# Mutating a nanobody against a Microbacterium humi protein

The target was the helicase associated domain-containing protein from Microbacterium humi, possibly a single domain of it.

Target sequence: MQNDVQILIGQFLNASDGTSRAFAEAEQAFHRGVETQGSRRMRRWVATVNCLDRFVLAERRMPRENRRLAPGEIGEQEKSLASWVRYQRRPATRNGHCEYQSRRLEIVDGFQWDPLGEAQRELATQYAEFFTRFGRAPRYRAEAPEERRLANWAAKRRQLAMRGALSAQEVERLRAAGVPVPRRRR

Starting nanobody, numbered sequentially along the chain: QVQLVESGGGPVEAGGSLRLSCAASGRTLGLKQMAWFRQAPGKEREFLSVLNLGLNSTSIADSVKGRFTMSRDPAKITVYLQMNGLKPEDTAVYYCAAARRYLGLGELKDGEFVDWGQGTQVTVSS

The predicted pose of the binder on its target:
Amino acid sequence: MQNDVQILIGQFLNASDGTSRAFAEAEQAFHRGVETQGSRRMRRWVATVNCLDRFVLAERRMPRENRRLAPGEIGEQEKSLASWVRYQRRPATRNGHCEYQSRRLEIVDGFQWDPLGEAQRELATQYAEFFTRFGRAPRYRAEAPEERRLANWAAKRRQLAMRGALSAQEVERLRAAGVPVPRRRR
Amino acid sequence: QVQLVESGGGPVEAGGSLRLSCAASGRTLGLKQMAWFRQAPGKEREFLSVLNLGLNSTSIADSVKGRFTMSRDPAKITVYLQMNGLKPEDTAVYYCAAARRYLGLGELKDGEFVDWGQGTQVTVSS
């Protein structure tokens, strides 16, 4: 259904939060092809989130910043969208969003506030389930691609933890999943 | 919004086979797992199977292990439940469910899922 945005606009057109109402009005004007006196930042934000929607609809994935070396295959627009999405996720930027902006991003298909953290939590859970099911750690040279993925993931996470590149909470999550991360002496 | 539509149900004789399908449409990129449940008349909804869309790993409830298999279409968000060796006690409404976060593998509870299809009736006669 393509009218999730229409529903969201309708919810906020009479909102008591004036910033959210202004964003809803700006987005309504955008889709009607009319110009309103929203701030330039507001209008750019609305145009960009709609560009993201169109990209996701066409490509069936979120835009990526990291790309292969094929010339012209992944355009600068995709990289710009990916950077914009990453910027929206920064804590200071997120805390500065009005309610309309937060909800608007959440209805972009495939959008997550913390995709890297969610992926790490999912893999930690899968690692723990593997260990419980098979009574052993996943192996690098396993035939099953999923087992190899878990082994490689765990090795990388352990390496990062040993270099001090993970938070204490992240390290404890790894230990709880059964990834062997040595404790530091103190 | 995601819409889930089950199909492939109907009458079947004991010992027979059916293949159920569940097609997801709408905002599907955020889906992490899809599952099959069933509900026989007067009974609680029973977990049957779950598939992790990202890794294609699956889990099957012990009660149907060896008879039922879950799989997916690699090209679209459609999952299948292949049901073999059907028995009259398999008579139920079969439901597809989807989750937007990873809930794990193993026997999941119906309350952990927020997106559901309308169900498809399977009736196994003796």
């Amino acid at each position: 259904m393509q009218n999730d945005v229409q529903i969201l606009i309708g919810q906020f057109l009479n909102a008591s939060d004036g910033t959210s109402r202004a964003f809803a009005e700006a987005e309504q004007a955008f889709h009607r092809g009319v110009e309103t006196q929203g701030s330039r930042r507001m209008r750019r934000w609305v145009a960009t989130v709609n560009c993201l929607d169109r990209f996701v609809l066409a490509e069936r994935r979120m835009p990526r910043e990291n790309r292969r070396l094929a010339p012209g295959e992944i355009g600068e627009q995709e990289k710009s969208l990916a950077s914009w999405v990453r910027y929206q996720r920064r804590p200071a930027t997120r805390n500065g969003h009005c309610e309309y902006q937060s909800r608007r991003l959440e209805i972009v298909d495939g959008f997550q506030w913390d995709p890297l953290g969610e992926a790490q939590r999912e893999l930690a859970t899968q690692y723990a389930e593997f260990f419980t099911r098979f009574g052993r750690a996943p192996r690098y040279r396993a035939e099953a691609p999923e087992e190899r993925r878990l082994a490689n993931w765990a090795a990388k996470r352990r390496q990062l933890a040993m270099r001090g590149a993970l938070s204490a909470q992240e390290v404890e999550r790894l230990r709880a999943a059964g990834v062997p991360v040595p404790r530091r002496r103190r | 919004q995601v819409q889930l539509v089950e199909s492939g149900g109907g009458p079947v004789e004991a010992g027979g086979s059916l293949r159920l399908s569940c097609a997801a449409s709408g905002r599907t990129l955020g889906l992490k797992q899809m599952a099959w449940f069933r509900q026989a008349p007067g009974k609680e909804r029973e977990f049957l199977s779950v598939l992790n869309l990202g890794l294609n790993s699956t889990s099957i409830a012990d009660s149907v292990k060896g008879r039922f298999t879950m799989s997916r279409d690699p090209a679209k968000i459609t999952v299948y439940l292949q049901m073999n060796g059907l028995k009259p006690e398999d008579t139920a409404v079969y439901y597809c469910a989807a989750a937007r976060r990873y809930l794990g593998l193993g026997e999941l509870k119906d309350g952990e899922f927020v997106d559901w299809g309308q169900g498809t009736q399977v009736t196994v006669s003796s």

Nothing was measured: all structures and outcomes here were computed predictions.

Step 1. The predicted outcome of tyrosine in place of Arg27, in the nanobody's CDR1, was a loss of binding relative to the starting design, our first baseline. The arginine had packed against target Asp4, Ile107 and Asp109, with a salt bridge to Asp4 and a hydrogen bond to the Ile107 backbone. The variant could not be placed reliably. Removing a positive charge from between two aspartates was the likely cost, and Arg27 stayed.

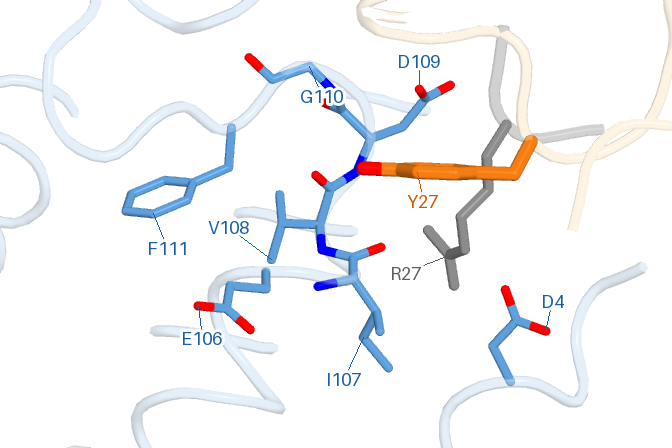
Tyrosine in place of Arg27, overlaid on the baseline pose near target Asp4, Ile107 and Asp109, with the old side chain gray, the new one orange and target residues blue. In every panel, a dashed line is a polar contact in that particular model; a bond that most other predictions lack is treated as absent in the text.

Step 2. Carrying tyrosine in place of Leu105, in CDR3, the nanobody was predicted to bind worse than the baseline. The leucine had hydrogen-bonded through its backbone to Glu129, on a target helix. Tyrosine could in principle have kept that bond, but no dependable pose emerged. Perhaps the ring was too bulky so close to the helix.

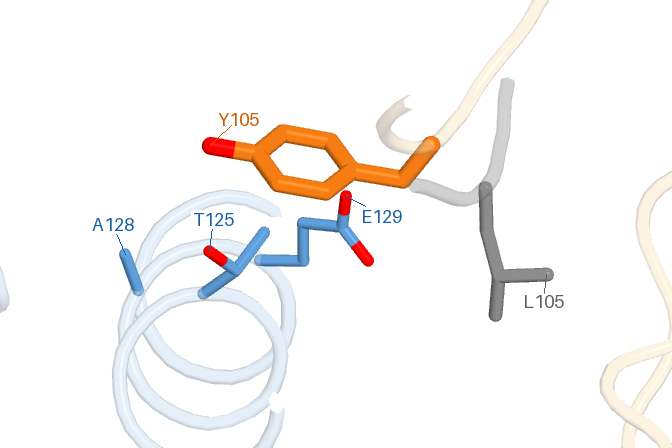
Tyrosine in place of Leu105, overlaid on the baseline pose beside target Thr125, Ala128 and Glu129.

Step 3. With arginine in place of Leu105, predicted engagement of the target waned. A salt bridge to target Glu129 might have seemed an easy addition to the backbone bond, yet the model found no convincing arrangement. A nearby opposite charge was apparently not enough to make a long side chain fit, and leucine remained.

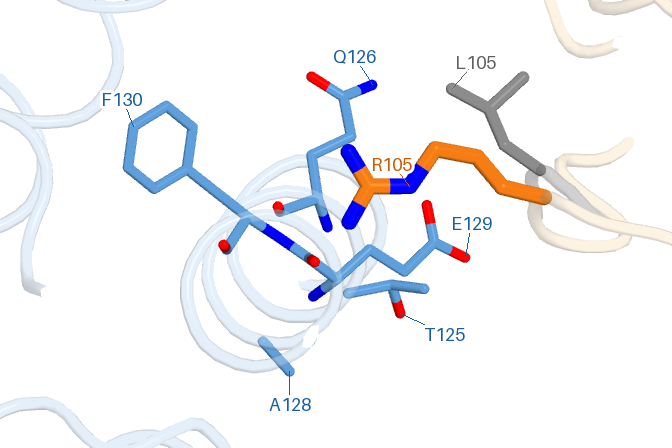
Arginine in place of Leu105, overlaid on the baseline pose beside target Thr125, Gln126 and Glu129.

Step 4. For methionine in place of Leu29, in CDR1, the computed result was a loss of binding relative to the baseline. Leucine had rested against the target loop residues Arg60, Arg61 and Asp109, with a backbone hydrogen bond to the last. The variant's position was uncertain. Methionine is also hydrophobic but more flexible, and it may have held these loops less firmly.

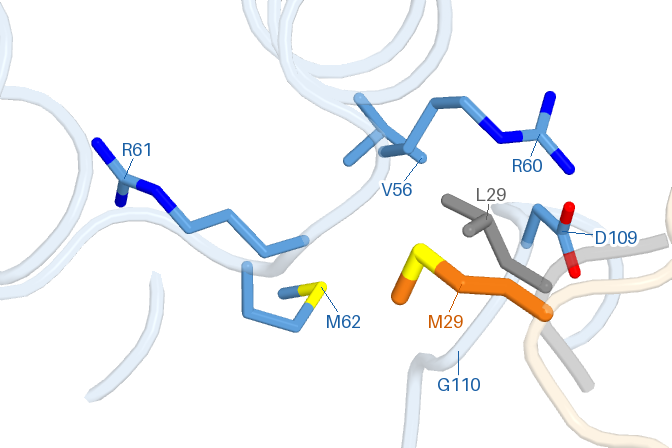
Methionine in place of Leu29, with target Val56, Arg60, Arg61 and Asp109.

Step 5. With aspartate in place of Tyr102 and phenylalanine in place of Leu105, both in CDR3, the modelled interface bound worse. Tyr102 had lain along the target helix on Glu122, Thr125 and Gln126 and hydrogen-bonded to Glu129, the partner of Leu105's backbone. No reliable pose resulted. A carboxylate among glutamates seemed unfavorable, as did another ring at 105, but the two effects could not be separated.

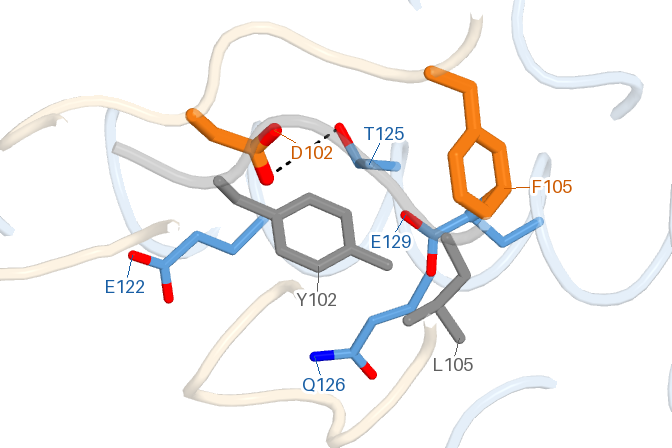
Aspartate in place of Tyr102 and phenylalanine in place of Leu105, with target Glu122, Thr125, Gln126 and Glu129.

Step 6. The outcome of phenylalanine in place of Leu29, together with lysine in place of Gly30, was a predicted loss of binding. Beside the leucine's contacts with the target loops, the glycine had only grazed target Asp109 and Gly110. The variant had no trustworthy placement. Lysine may have crowded that spot, so this was no clean test of a ring at 29. Neither mutation was kept.

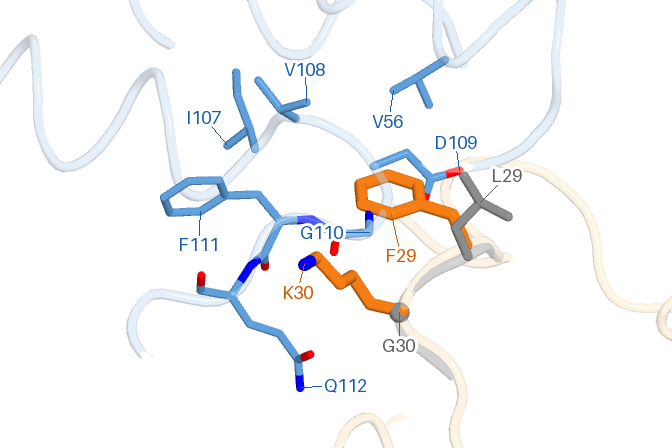
Phenylalanine in place of Leu29 and lysine in place of Gly30, overlaid on the baseline pose near target Val56, Asp109 and Gly110.

Step 7. Carrying lysine in place of Tyr102, the nanobody was expected to bind less well than the baseline, and its pose was unresolved. Lysine offered a complementary charge to target Glu122 and Glu129 but gave up the flat ring that had covered the helix. I took this to suggest that packing mattered more here than charge.

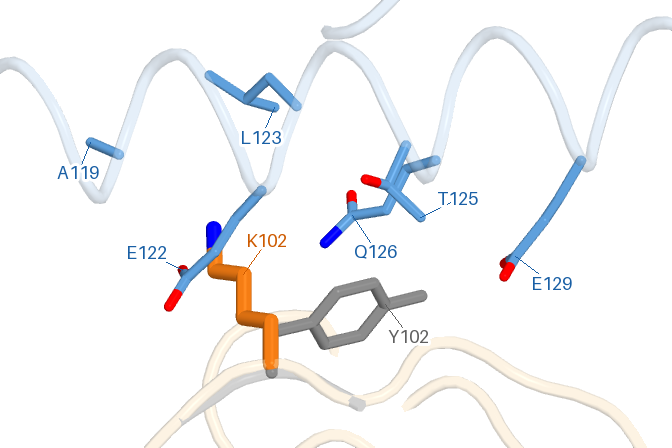
Lysine in place of Tyr102, overlaid on the baseline pose beside target Glu122, Thr125, Gln126 and Glu129.

Step 8. With phenylalanine in place of Leu55, in CDR2, and tyrosine in place of Leu105, modelled engagement of the target weakened. Leu55 had packed on target Gln126, Glu146 and Arg149, while Leu105 bonded to Glu129. The variant could not be positioned with confidence. Tyr105 had already lost on its own, so little could be said of Phe55 except that it brought no rescue.

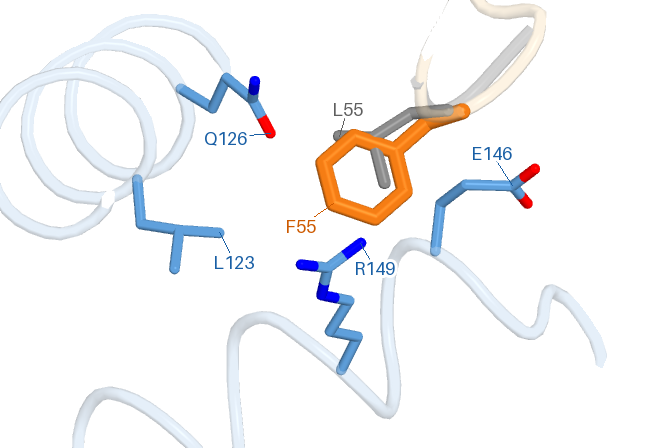
Phenylalanine in place of Leu55, overlaid on the baseline pose near target Gln126, Glu146 and Arg149.

Step 9. For arginine in place of Leu29, the predicted result was weaker binding, with no settled pose. Although target Asp109 was close, the leucine had also lain against target Arg60 and Arg61, which would plausibly repel another arginine. The starting design remained the baseline.

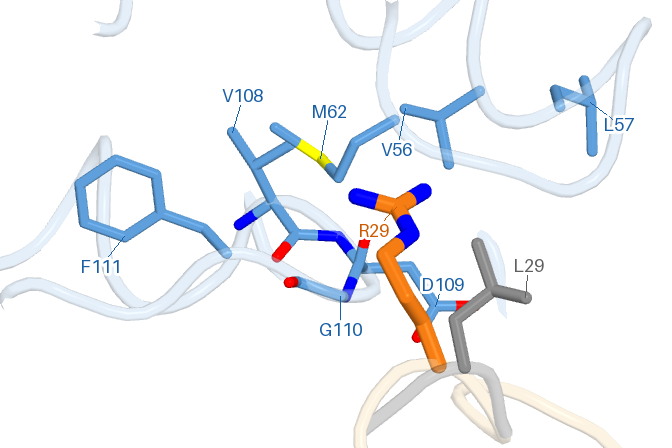
Arginine in place of Leu29, overlaid on the baseline pose near target Val56, Met62 and Asp109.

Step 10. With tyrosine in place of Leu29 and leucine in place of Gly106, in CDR3, the interface was predicted to bind better. Tyr29 kept the packing on target Arg60, Arg61 and Asp109 and the backbone bond to Asp109, and extended to Gly110. Leu106 packed on target Glu129 and Thr132, where glycine had made no steady contact. The nanobody's Arg100 also gained a salt bridge to target Asp109. Aromatic rings lie well against arginines, and leucine can cover the carbon atoms of glutamate and threonine, so either mutation could have helped. Both entered the new baseline.

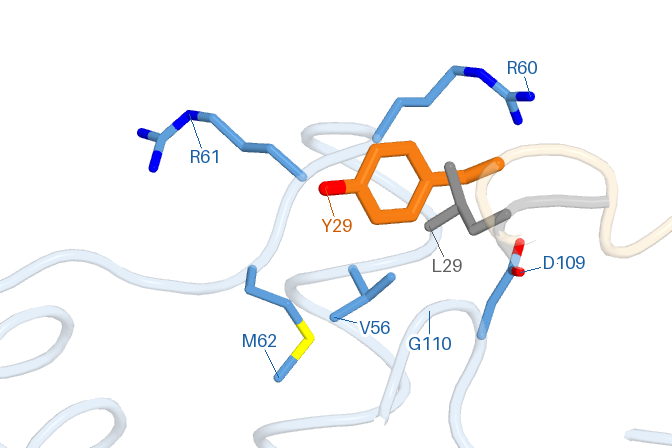
Tyrosine in place of Leu29, with target Val56, Arg60, Arg61, Asp109 and Gly110.

Step 11. The computed outcome of leucine in place of Tyr29, with serine in place of Leu106, was a loss of binding. This removed the ring from the target loops and shortened the side chain that had reached target Glu129 and Thr132. No credible pose remained. The result fitted a benefit from the added packing, without showing which site supplied it, so Tyr29 and Leu106 stayed.

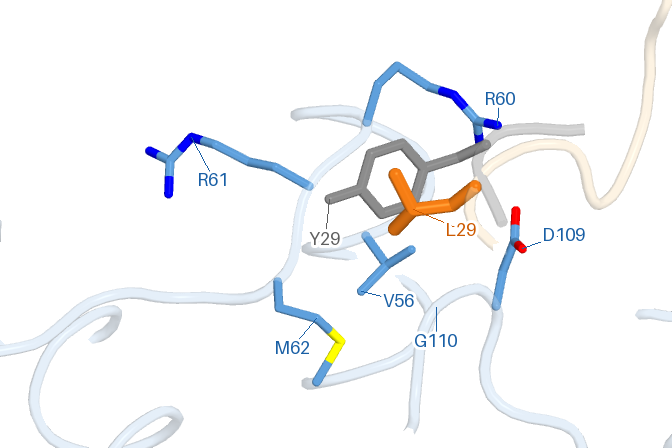
Leucine in place of Tyr29, with target Arg60, Arg61, Asp109 and Gly110.

Step 12. Carrying asparagine in place of Tyr29 and arginine in place of Leu55, the nanobody was predicted to bind far worse, and it could not be placed reliably. Asparagine offered much less surface to the target loops than tyrosine had. Leu55 was by now only brushing target Gln126, Glu146 and Arg149, and an arginine there might have been repelled by the last. Either mutation could have caused the drop.

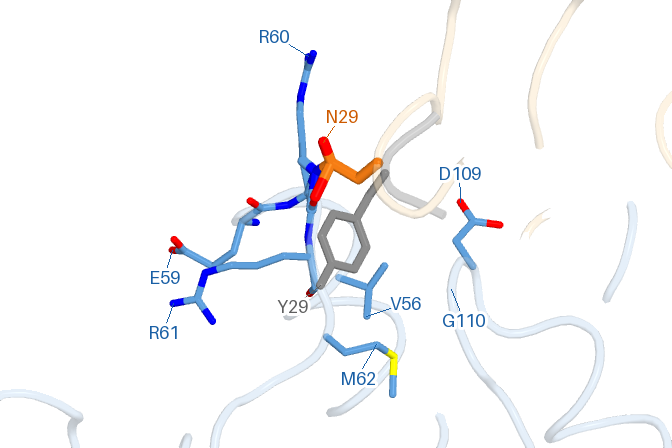
Asparagine in place of Tyr29, with target Arg60, Arg61, Asp109 and Gly110.

Step 13. With isoleucine in place of Thr28, in CDR1, and glycine in place of Tyr102, predicted engagement fell sharply. Thr28 had hydrogen-bonded to target Arg60 and, through its backbone, to Asp109. Isoleucine lacks the hydroxyl, while glycine removed the whole side chain that had covered target Glu122, Thr125 and Gln126. The pose became uncertain, perhaps because both main patches were disturbed at once. The baseline stood.

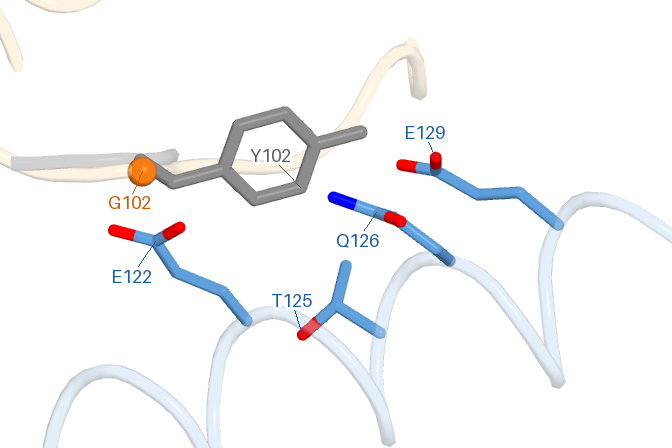
Glycine in place of Tyr102, overlaid on the baseline pose beside target Glu122, Thr125, Gln126 and Glu129.

Step 14. For alanine in place of Leu55, the computed result was a gain in binding over the baseline. Leucine's marginal contacts with target Gln126, Glu146 and Arg149 shrank to a faint one with Glu146, and the nanobody's Leu106 lost its packing on target Glu129 and Thr132. The contacts did not explain the gain, though a small residue may simply have been easier to accommodate at this edge. Ala55 was carried forward.

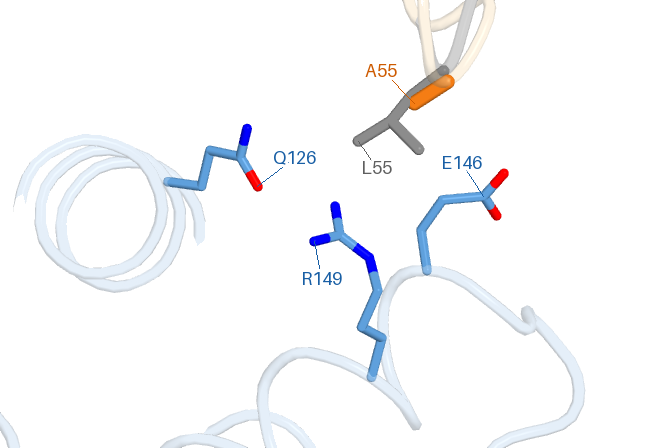
Alanine in place of Leu55, with target Gln126, Glu146 and Arg149.

Step 15. With isoleucine in place of Leu105 and glycine in place of Leu106, the modelled interface bound far worse. Leu105 had been packing on target Glu129 as well as bonding to it through the backbone, whereas Leu106 only grazed Glu129 and Thr132. No dependable pose was found. Isoleucine's altered shape or glycine's flexibility could have unsettled CDR3, and neither was kept.

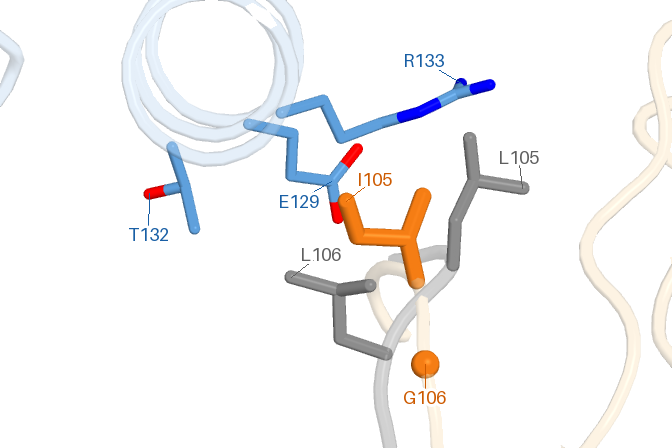
Isoleucine in place of Leu105 and glycine in place of Leu106, with target Glu129, Thr132 and Arg133.

Step 16. The predicted outcome of threonine in place of Leu105 was a large gain in binding. Threonine kept the backbone bond to target Glu129 and added hydrogen bonds to Glu129 and Arg133. Its neighbor Leu106 packed on Glu129 again and gained a backbone bond to it. There were apparent costs, as the nanobody's Tyr102 lost its hydrogen bond to Glu129 and its Arg101 came close to the like charge of target Arg121. A short side chain whose hydroxyl can both donate and accept seemed to suit this acid and base pair better than the larger ones tried. Thr105 was kept.

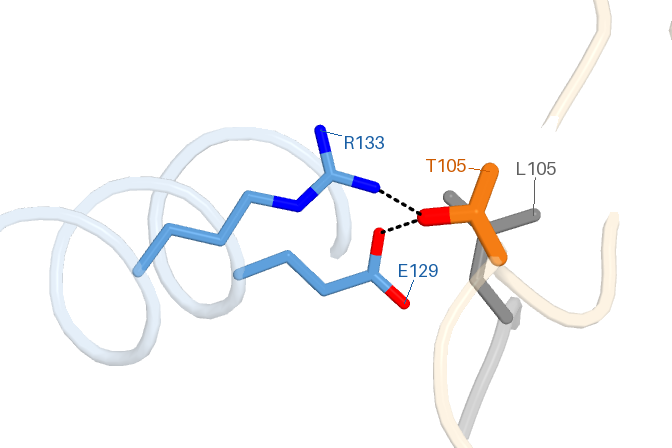
Threonine in place of Leu105, with target Glu129 and Arg133.

That design was the best overall, carrying Tyr29, Ala55, Thr105 and Leu106. It was predicted to bind far better than the starting nanobody, although confidence in its interface was only moderate.

Final sequence: QVQLVESGGGPVEAGGSLRLSCAASGRTYGLKQMAWFRQAPGKEREFLSVLNLGANSTSIADSVKGRFTMSRDPAKITVYLQMNGLKPEDTAVYYCAAARRYLGTLELKDGEFVDWGQGTQVTVSS

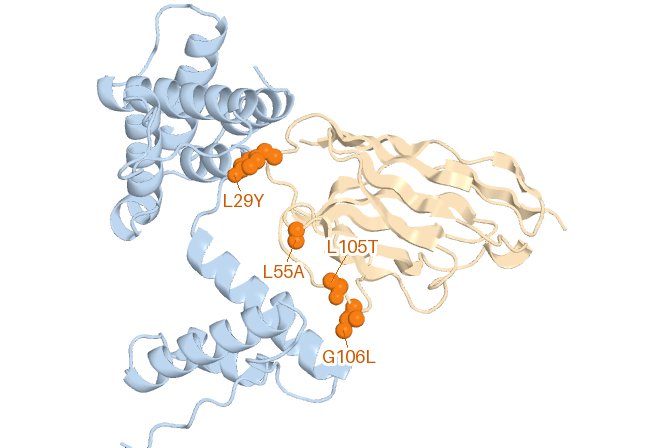
The whole final complex, with the target pale blue, the nanobody pale orange and the side chains that differ from the start as orange spheres.

The predictions favored a binder that held two patches of this target. On the first, around target Asp4, Arg60 and Asp109, they favored a positive charge at binder position 27, where arginine finally paired with Asp4 and Asp53. Threonine at 28 hydrogen-bonded to target Arg60, and tyrosine at 29 spread over Val56, Arg60, Arg61, Asp109 and Gly110. Target Asp109 gathered backbone bonds from binder residues 28 to 30 and a salt bridge from Arg100.

On the second patch, the helical surface from target Glu118 to Arg133, they favored a ring at binder position 102, a small hydroxyl-bearing residue at 105 and leucine at 106, with the binder's Arg101 pairing with Glu118. At the peripheral position 55, alanine was preferred to leucine. The support for Thr28, Tyr29 and Leu106 was less direct, since it came largely from paired mutations.

The predictions argued against tyrosine at binder position 27, methionine or arginine at 29, exchanging the ring at 102 for a charge, and bulky side chains at 105. Placing a positive residue near a target acid was not enough in itself, and such mutations lost at 29, 102 and 105.